# Fitting a nanobody to a DUF6894 family protein

The target is a DUF6894 family protein from the Sinorhizobium/Ensifer group of bacteria. Its binding site combines one face of a helix with neighbouring strands and loops.

Target sequence, possibly a single domain of the protein: MRRYLFNIYAAGVVSRDEVGRKYPSDGPAVAYGQRIVDELTKDDDYRDAVIDVITASGRLVARLISSEAPLVYHVGQPTRQVSLH

Starting binder, a nanobody of 121 residues: EVQLVESGGGLVQPGGSLRLSCAASGFTPGLFTMGWFRQAPGQEREFVAAINWSFGDTDYSDSAEGRFTISRDNAKNTVYLQMNSLKPEDTGVYFCARYDLLDESRENMVWGQGTQVTVSS

Predicted structure:
């Protein structure tokens, strides 16, 4: 079991996760983060929400955007997140 | 405005069980987590258990894992903590909390008043 942090970037706001959640591996942690970002982006005010999934040691596991987002290409923005590694 | 009221604390012998309840009034919708923290005298408040309200996903501290179970009743806007196999080190004031996932700081957590749990022979 490893603790993961879920930092949320939405509408010009940064919400830092100071508690985190335990998962046995990166996969389940990413799946949880994906459910959160998908729910957030149903609200038009948070359509561009991004979630960083980070290990407690500081390793960036994934940067997530809505799985329902249209395929749109922007400089420096992923169209759909898969694991960075 | 959301207000949280804990109940169910008390004195219990080691190995015993307690069930804590946290009733929310002034409930507001949103993407949030509810959970339990505890504080022993002279120590900082520490995480015990949490449940994501929308999805029901749960999380536990290492000390709670396998002994405590968090659950919810959506119809009653209530969160429960079933505590089994209690140990003296579980003694403390147990606080219910609500954390909205878009909050910029921890100062926007909503806290209950706390309920005392004492585990002693």
């Amino acid at each position: 079991m490893r603790r993961y942090l879920f930092n949320i970037y939405a509408a010009g706001v940064v919400s830092r996760d100071e508690v985190g959640r335990k998962y046995p591996s990166d996969g389940p942690a990413v799946a949880y983060g994906q459910r959160i970002v998908d729910e957030l982006t149903k609200d038009d005010d948070y359509r561009d929400a991004v979630i960083d999934v980070i290990t407690a040691s500081g390793r960036l596991v994934a940067r997530l955007i809505s799985s329902e987002a249209p395929l749109v290409y922007h400089v420096g923005q992923p169209t759909r997140q898969v694991s960075l590694h | 405005e959301v207000q949280l009221v804990e109940s169910g604390g008390g004195l219990v012998q080691p190995g015993g069980s307690l069930r804590l309840s946290c009733a929310a009034s002034g409930f507001t919708p949103g993407l949030f987590t509810m959970g339990w923290f505890r504080q022993a005298p002279g120590q900082e408040r520490e995480f015990v258990a949490a449940i994501n309200w929308s999805f029901g996903d749960t999380d536990y501290s290492d000390s709670a894992e396998g002994r405590f179970t968090i659950s919810r009743d959506n119809a009653k806007n209530t969160v429960y903590l079933q505590m089994n196999s209690l140990k003296p080190e579980d003694t403390g004031v147990y606080f219910c909390a609500r954390y909205d996932l878009l909050d910029e700081s921890r100062e926007n957590m909503v806290w209950g008043q706390g309920t005392q749990v004492t585990v002693s022979s």

Numbering runs sequentially along each chain and follows no antibody scheme. The target's helix presents Y32, R35, I36, E39 and L40, while its strands and loops supply R3, Y46 and the stretch from S15 to K22. The binder meets them with its variable loops, CDR1 to CDR3, and part of its framework.

All structures and binding changes here are computed predictions, not measurements. Each mutant is made from the template, meaning the best design so far, and compared with it. Substitutions are always in the binder.

## Aromatic residues of CDR3 and CDR1

Y99, in the binder's CDR3, has no steady contact with the target. True or false: Y99N weakens predicted binding? True, and the template stays. The mutant cannot be placed reliably on the target, and the contacts do not explain why trading this ring for a small amide matters.

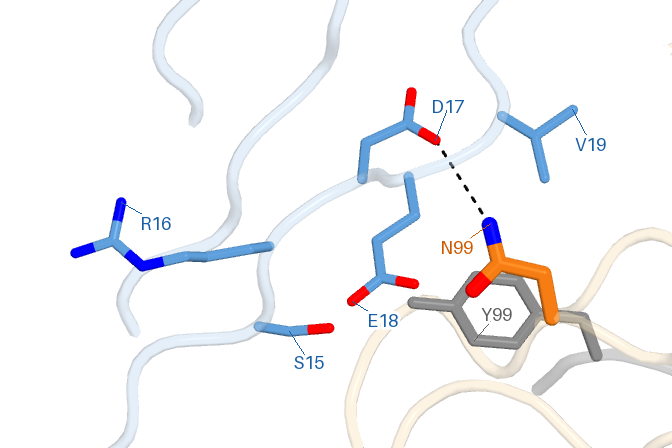
Y99N beside target residues S15 to V19, with the old side chain in gray, the new one in orange and the target's residues in blue. Dashes in these pictures mark polar contacts in a single prediction; some don't hold up in repeat predictions, and the text doesn't count them.

Binder F32, in CDR1, also lacks a lasting target contact. Does F32Y, which adds a hydroxyl to the ring, weaken or strengthen modelled binding? It weakens it and is dropped. No dependable binding arrangement emerges, and there is no direct contact to account for the loss.

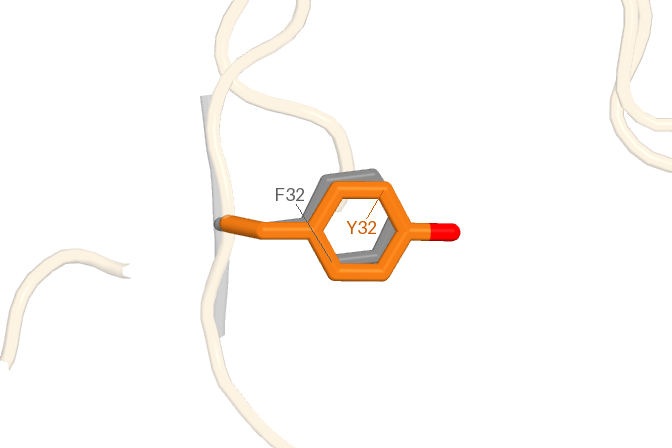
F32Y, with no target residue near enough to be drawn.

## CDR2 against the strands and helix

Binder D59 forms a salt bridge with target R3, rests against R21 and hydrogen-bonds to the backbone of K22. How does D59Y alter recognition of the target? Predicted recognition worsens, so D59 stays. The mutant's placement is uncertain, plausibly because a bulky, neutral tyrosine cannot replace a compact carboxylate in this positively charged patch.

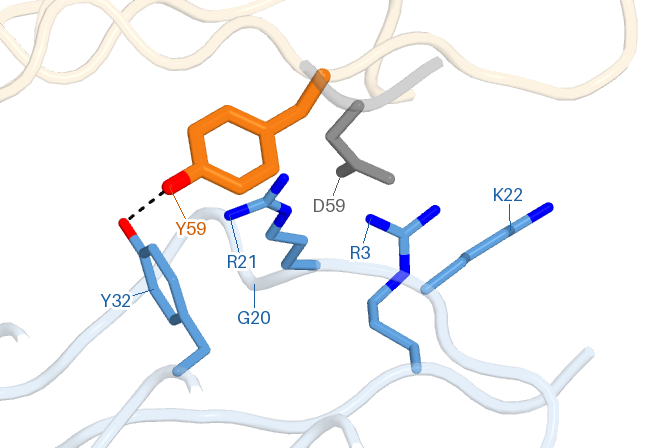
D59Y among target R3, G20, R21, K22 and Y32.

Binder F55 lies on the target helix, against R35, I36 and E39. Would F55Y strengthen the predicted grip? No, it weakens it, and F55 is retained. The complex no longer settles into a clear arrangement. The ring survives this substitution, so the added hydroxyl may be hard to fit or costly to strip of water.

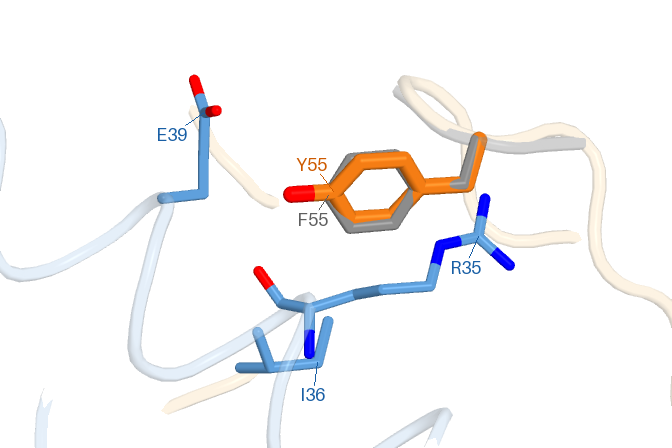
F55Y laid onto the template's pose, beside target R35, I36 and E39.

D59N keeps the shape of the aspartate that meets target R3, R21 and K22, but removes its charge. Can you make this substitution without expecting to lose binding? No, predicted binding drops, and the template is unchanged. No reliable complex is modelled. Since asparagine can still form hydrogen bonds, the missing salt bridge to target R3 is a likely cause.

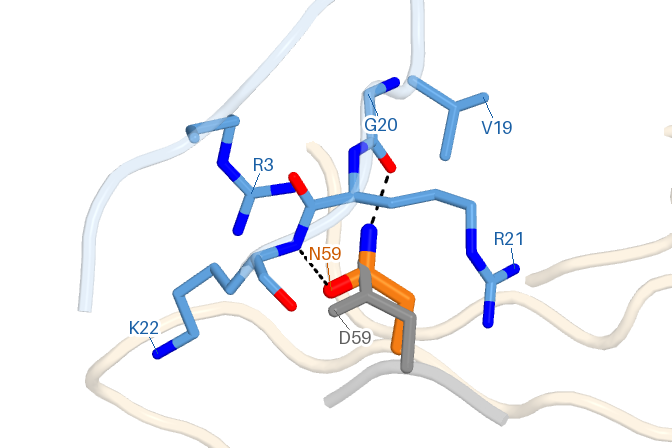
D59N near target R3 and the stretch from V19 to K22.

F55N puts a small amide in place of the ring touching target R35, I36 and E39. Where does this mutant land relative to the template? Below it in predicted binding, so it is set aside. Its position on the target is unresolved. Together with F55Y, it suggests that this part of the helix prefers a broad, wholly nonpolar partner.

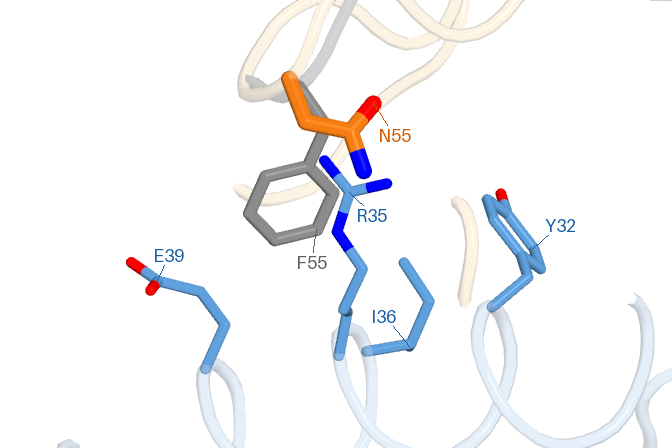
F55N overlaid on the template's pose, with target Y32, R35, I36 and E39.

## The strand at target S15, the helix and the basic patch

Binder D103, in CDR3, makes a backbone hydrogen bond with target S15. True or false: D103Q makes for a weaker predicted binder? False, it makes a stronger one and becomes the template. Q103 keeps the same backbone bond, so the contacts do not explain the gain. One possibility is that shedding a negative charge helps CDR3 sit near the target's acidic D17 and E18.

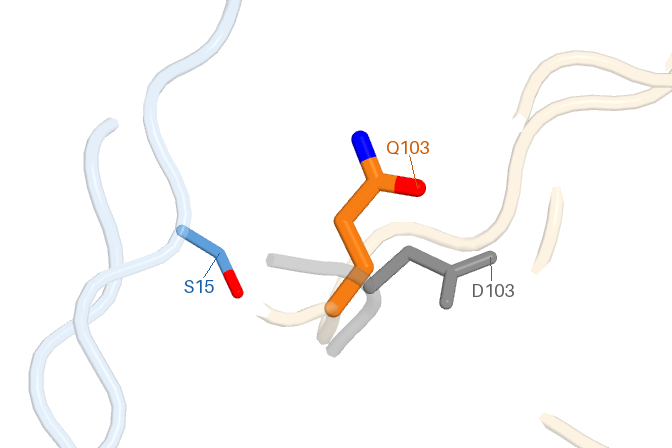
D103Q next to target S15.

Binder D57, in CDR2, forms a salt bridge with R35 on the target helix. Does D57F weaken or strengthen predicted binding? It weakens it greatly, and D57 stays. The mutant has no trustworthy placement. Phenylalanine cannot pair charges with the arginine, and its bulk may also crowd the interface.

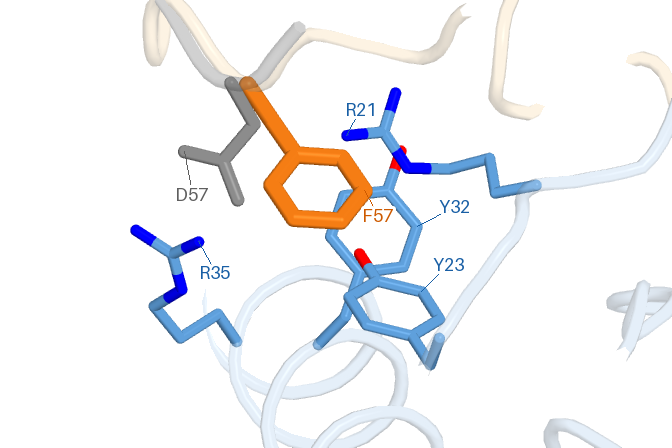
D57F laid onto the template's pose, near target R21, Y23, Y32 and R35.

Binder L31, in CDR1, leans on target E39 and L40, while binder N52, in CDR2, hydrogen-bonds to target Y32. How do L31Y and N52F together alter recognition? Modelled recognition becomes far worse, and neither is kept. The binding geometry is left uncertain. The new rings may be too bulky against the helix, but this mutant cannot show which substitution is responsible.

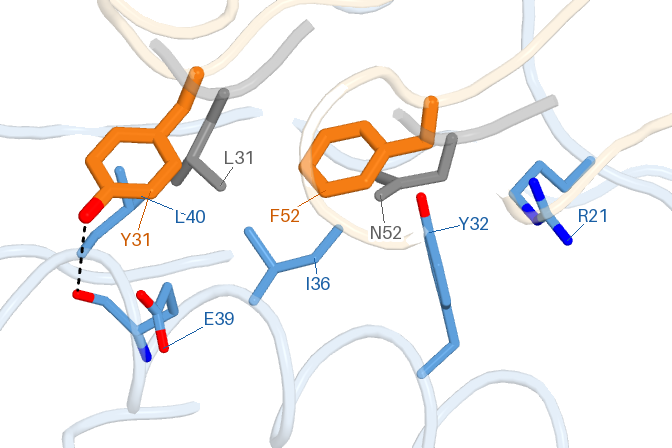
L31Y and N52F with target R21, Y32, I36, E39 and L40.

D59E lengthens the acidic side chain that engages target R3, R21 and K22 by one carbon. Would it strengthen the computed grip? No, it weakens it severely, and D59 remains. Again no clear complex forms in the prediction. With tyrosine and asparagine also losing, the position appears to need both the negative charge and the short reach of aspartate.

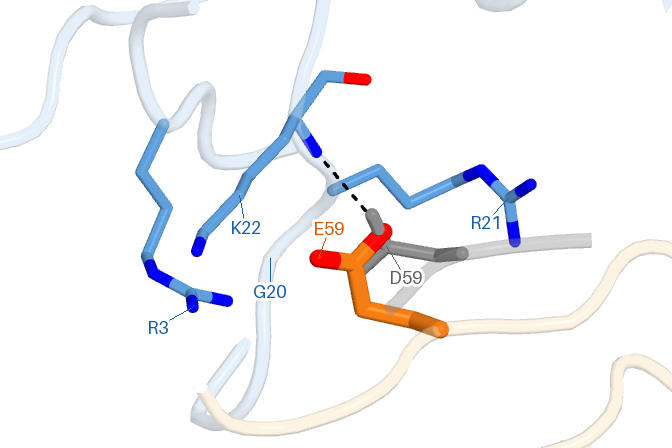
D59E beside target R3, G20, R21 and K22.

Binder E104, in CDR3, only grazes target V13, V14 and S15. Can you make E104A without expecting a loss of binding? Yes, binding is predicted to improve, and A104 joins Q103 in the template. The alanine makes a backbone hydrogen bond with target S15. A small, neutral side chain may let the main chain settle closer to the strand, while also easing repulsion from the target's acidic loop.

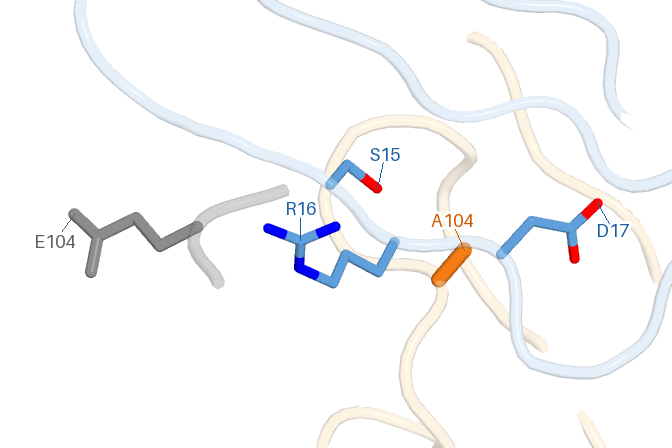
E104A with the old binder laid onto the new pose, beside target S15, R16 and D17.

## Around target V19 and R35

In the current template, binder Y99 rests against target V19. Where does Y99P land relative to that template? Far below it in predicted binding, so it is discarded. Its contacts cannot be assigned with confidence. Proline lacks the tyrosine's reach, restricts the backbone and removes an amide hydrogen, so it may distort the base of CDR3.

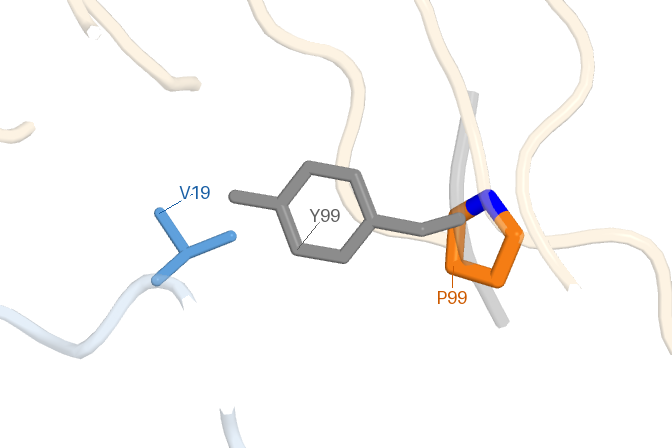
Y99P superimposed on the template's pose, beside target V19.

Binder D57 still pairs with target R35 now that A104 is in place. True or false: D57F weakens predicted binding in this setting? True, by a wide margin, and the template stands. The mutant again finds no settled position, suggesting that the improvement in CDR3 cannot make up for replacing this aspartate.

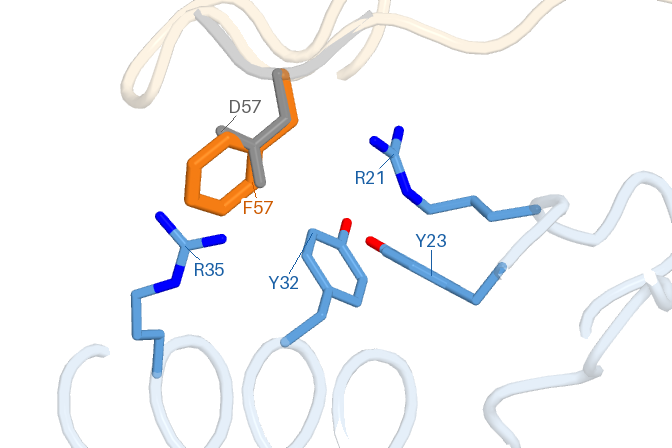
D57F overlaid on the template's pose, with target R21, Y23, Y32 and R35.

Binder Y99 touches target V19, and binder S105 just brushes target R16 and E18. Do Y99R and S105G together weaken or strengthen modelled binding? They strengthen it, and both enter the template. R99 keeps the contact with V19 and adds a salt bridge to target D17, while G105 still only skims R16 and E18. Unlike asparagine or proline, arginine offers a long stem to lie on the valine and a positive tip for the acid. That may explain the gain, but glycine could also help the loop bend, and neither substitution is tested alone.

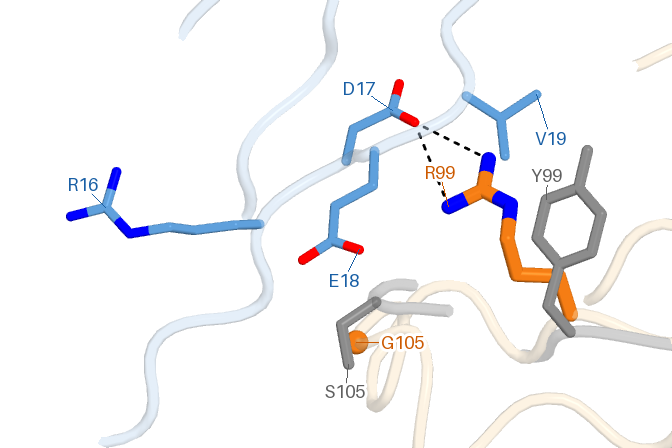
Y99R and S105G alongside target R16, D17, E18 and V19.

## The face of the target helix

Binder L31 sits against target E39 and L40. How does L31D alter recognition? Predicted recognition worsens sharply, so the leucine stays. D31 still touches L40 but brings its negative charge close to that of E39. Elsewhere, binder F47 and Y60 lose their contacts with target R3, and binder R106 no longer rests on target E18. Repulsion and the loss of nonpolar surface may be shifting the whole binder.

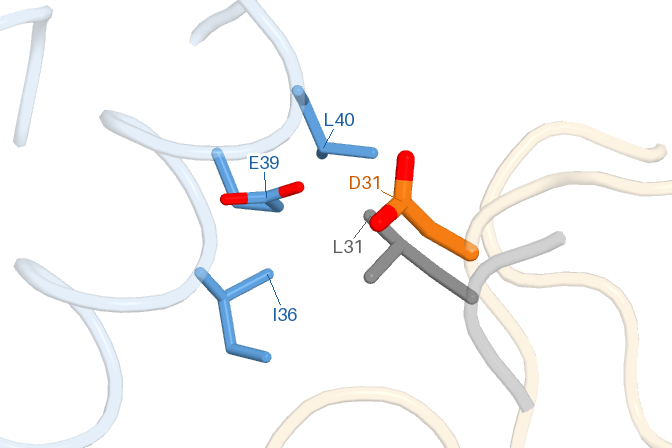
L31D near target I36, E39 and L40.

Binder N52 hydrogen-bonds to target Y32. Would N52M strengthen the predicted grip? Yes, and the mutant becomes the template. M52 gives up the hydrogen bond and nestles against target I36. A flexible, nonpolar side chain probably suits this hydrophobic spot better than an amide does. It may also fit where a rigid ring cannot, although N52F is only tested together with L31Y.

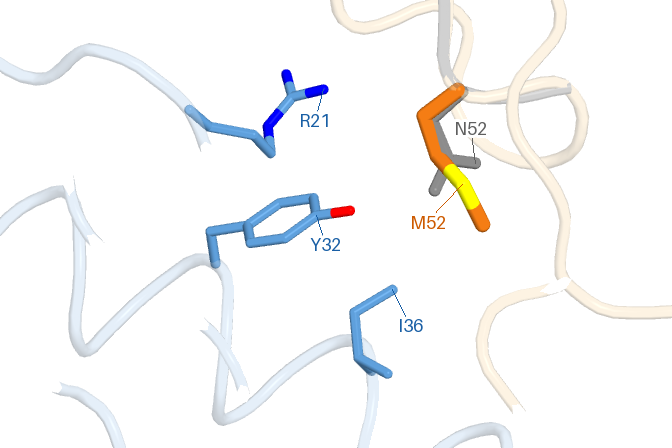
N52M beside target R21, Y32 and I36.

With M52 now on the helix, binder D57 retains its salt bridge to target R35. Can you make D57F here without expecting to lose binding? No, predicted binding falls steeply, and D57 is kept. The mutant cannot be positioned with any certainty. The same result on different templates suggests a local cause, whether the lost charge, the added bulk or both.

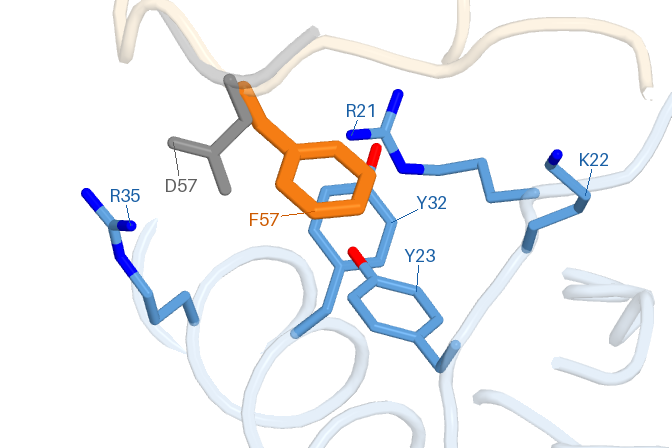
D57F laid onto the template's pose, among target R21, K22, Y23, Y32 and R35.

## The whole interface

The best design carries N52M, Y99R, D103Q, E104A and S105G. Its predicted binding is far better than that of the starting nanobody, and its interface is modelled with confidence.

Final sequence: EVQLVESGGGLVQPGGSLRLSCAASGFTPGLFTMGWFRQAPGQEREFVAAIMWSFGDTDYSDSAEGRFTISRDNAKNTVYLQMNSLKPEDTGVYFCARRDLLQAGRENMVWGQGTQVTVSS

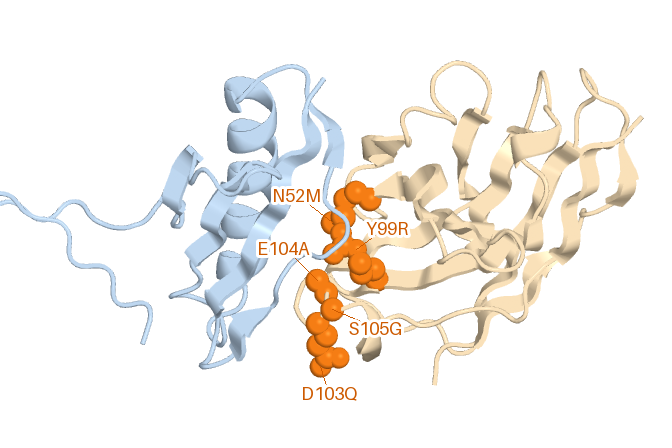
The final complex, with the target in pale blue, the binder in pale orange and side chains that differ from the start as orange spheres.

Along the target helix, the predictions favor nonpolar binder side chains: L31 against target E39 and L40, M52 against I36, and F55 against R35 and I36.

Facing the target's basic residues, they favor acids. Binder D57 pairs with target R35, and binder D59 with target R3, where even glutamate is a poor substitute. The binder's D62 and E65 pair with target K22, though neither is varied here.

In CDR3, they favor less negative charge. Binder residues 101 to 104 make backbone hydrogen bonds with target S15, with neutral glutamine at 103 and small alanine at 104, while L102 lies against target I8, L40 and Y46. Binder R99, favored together with G105, reaches target D17 and V19.

The predictions argue against an acid at binder position 31, a polar group at 55, phenylalanine at 57, a change of charge or length at 59, and asparagine or proline at 99. They also disfavor L31Y combined with N52F, as well as F32Y, a reminder that a residue can matter without steadily touching the target.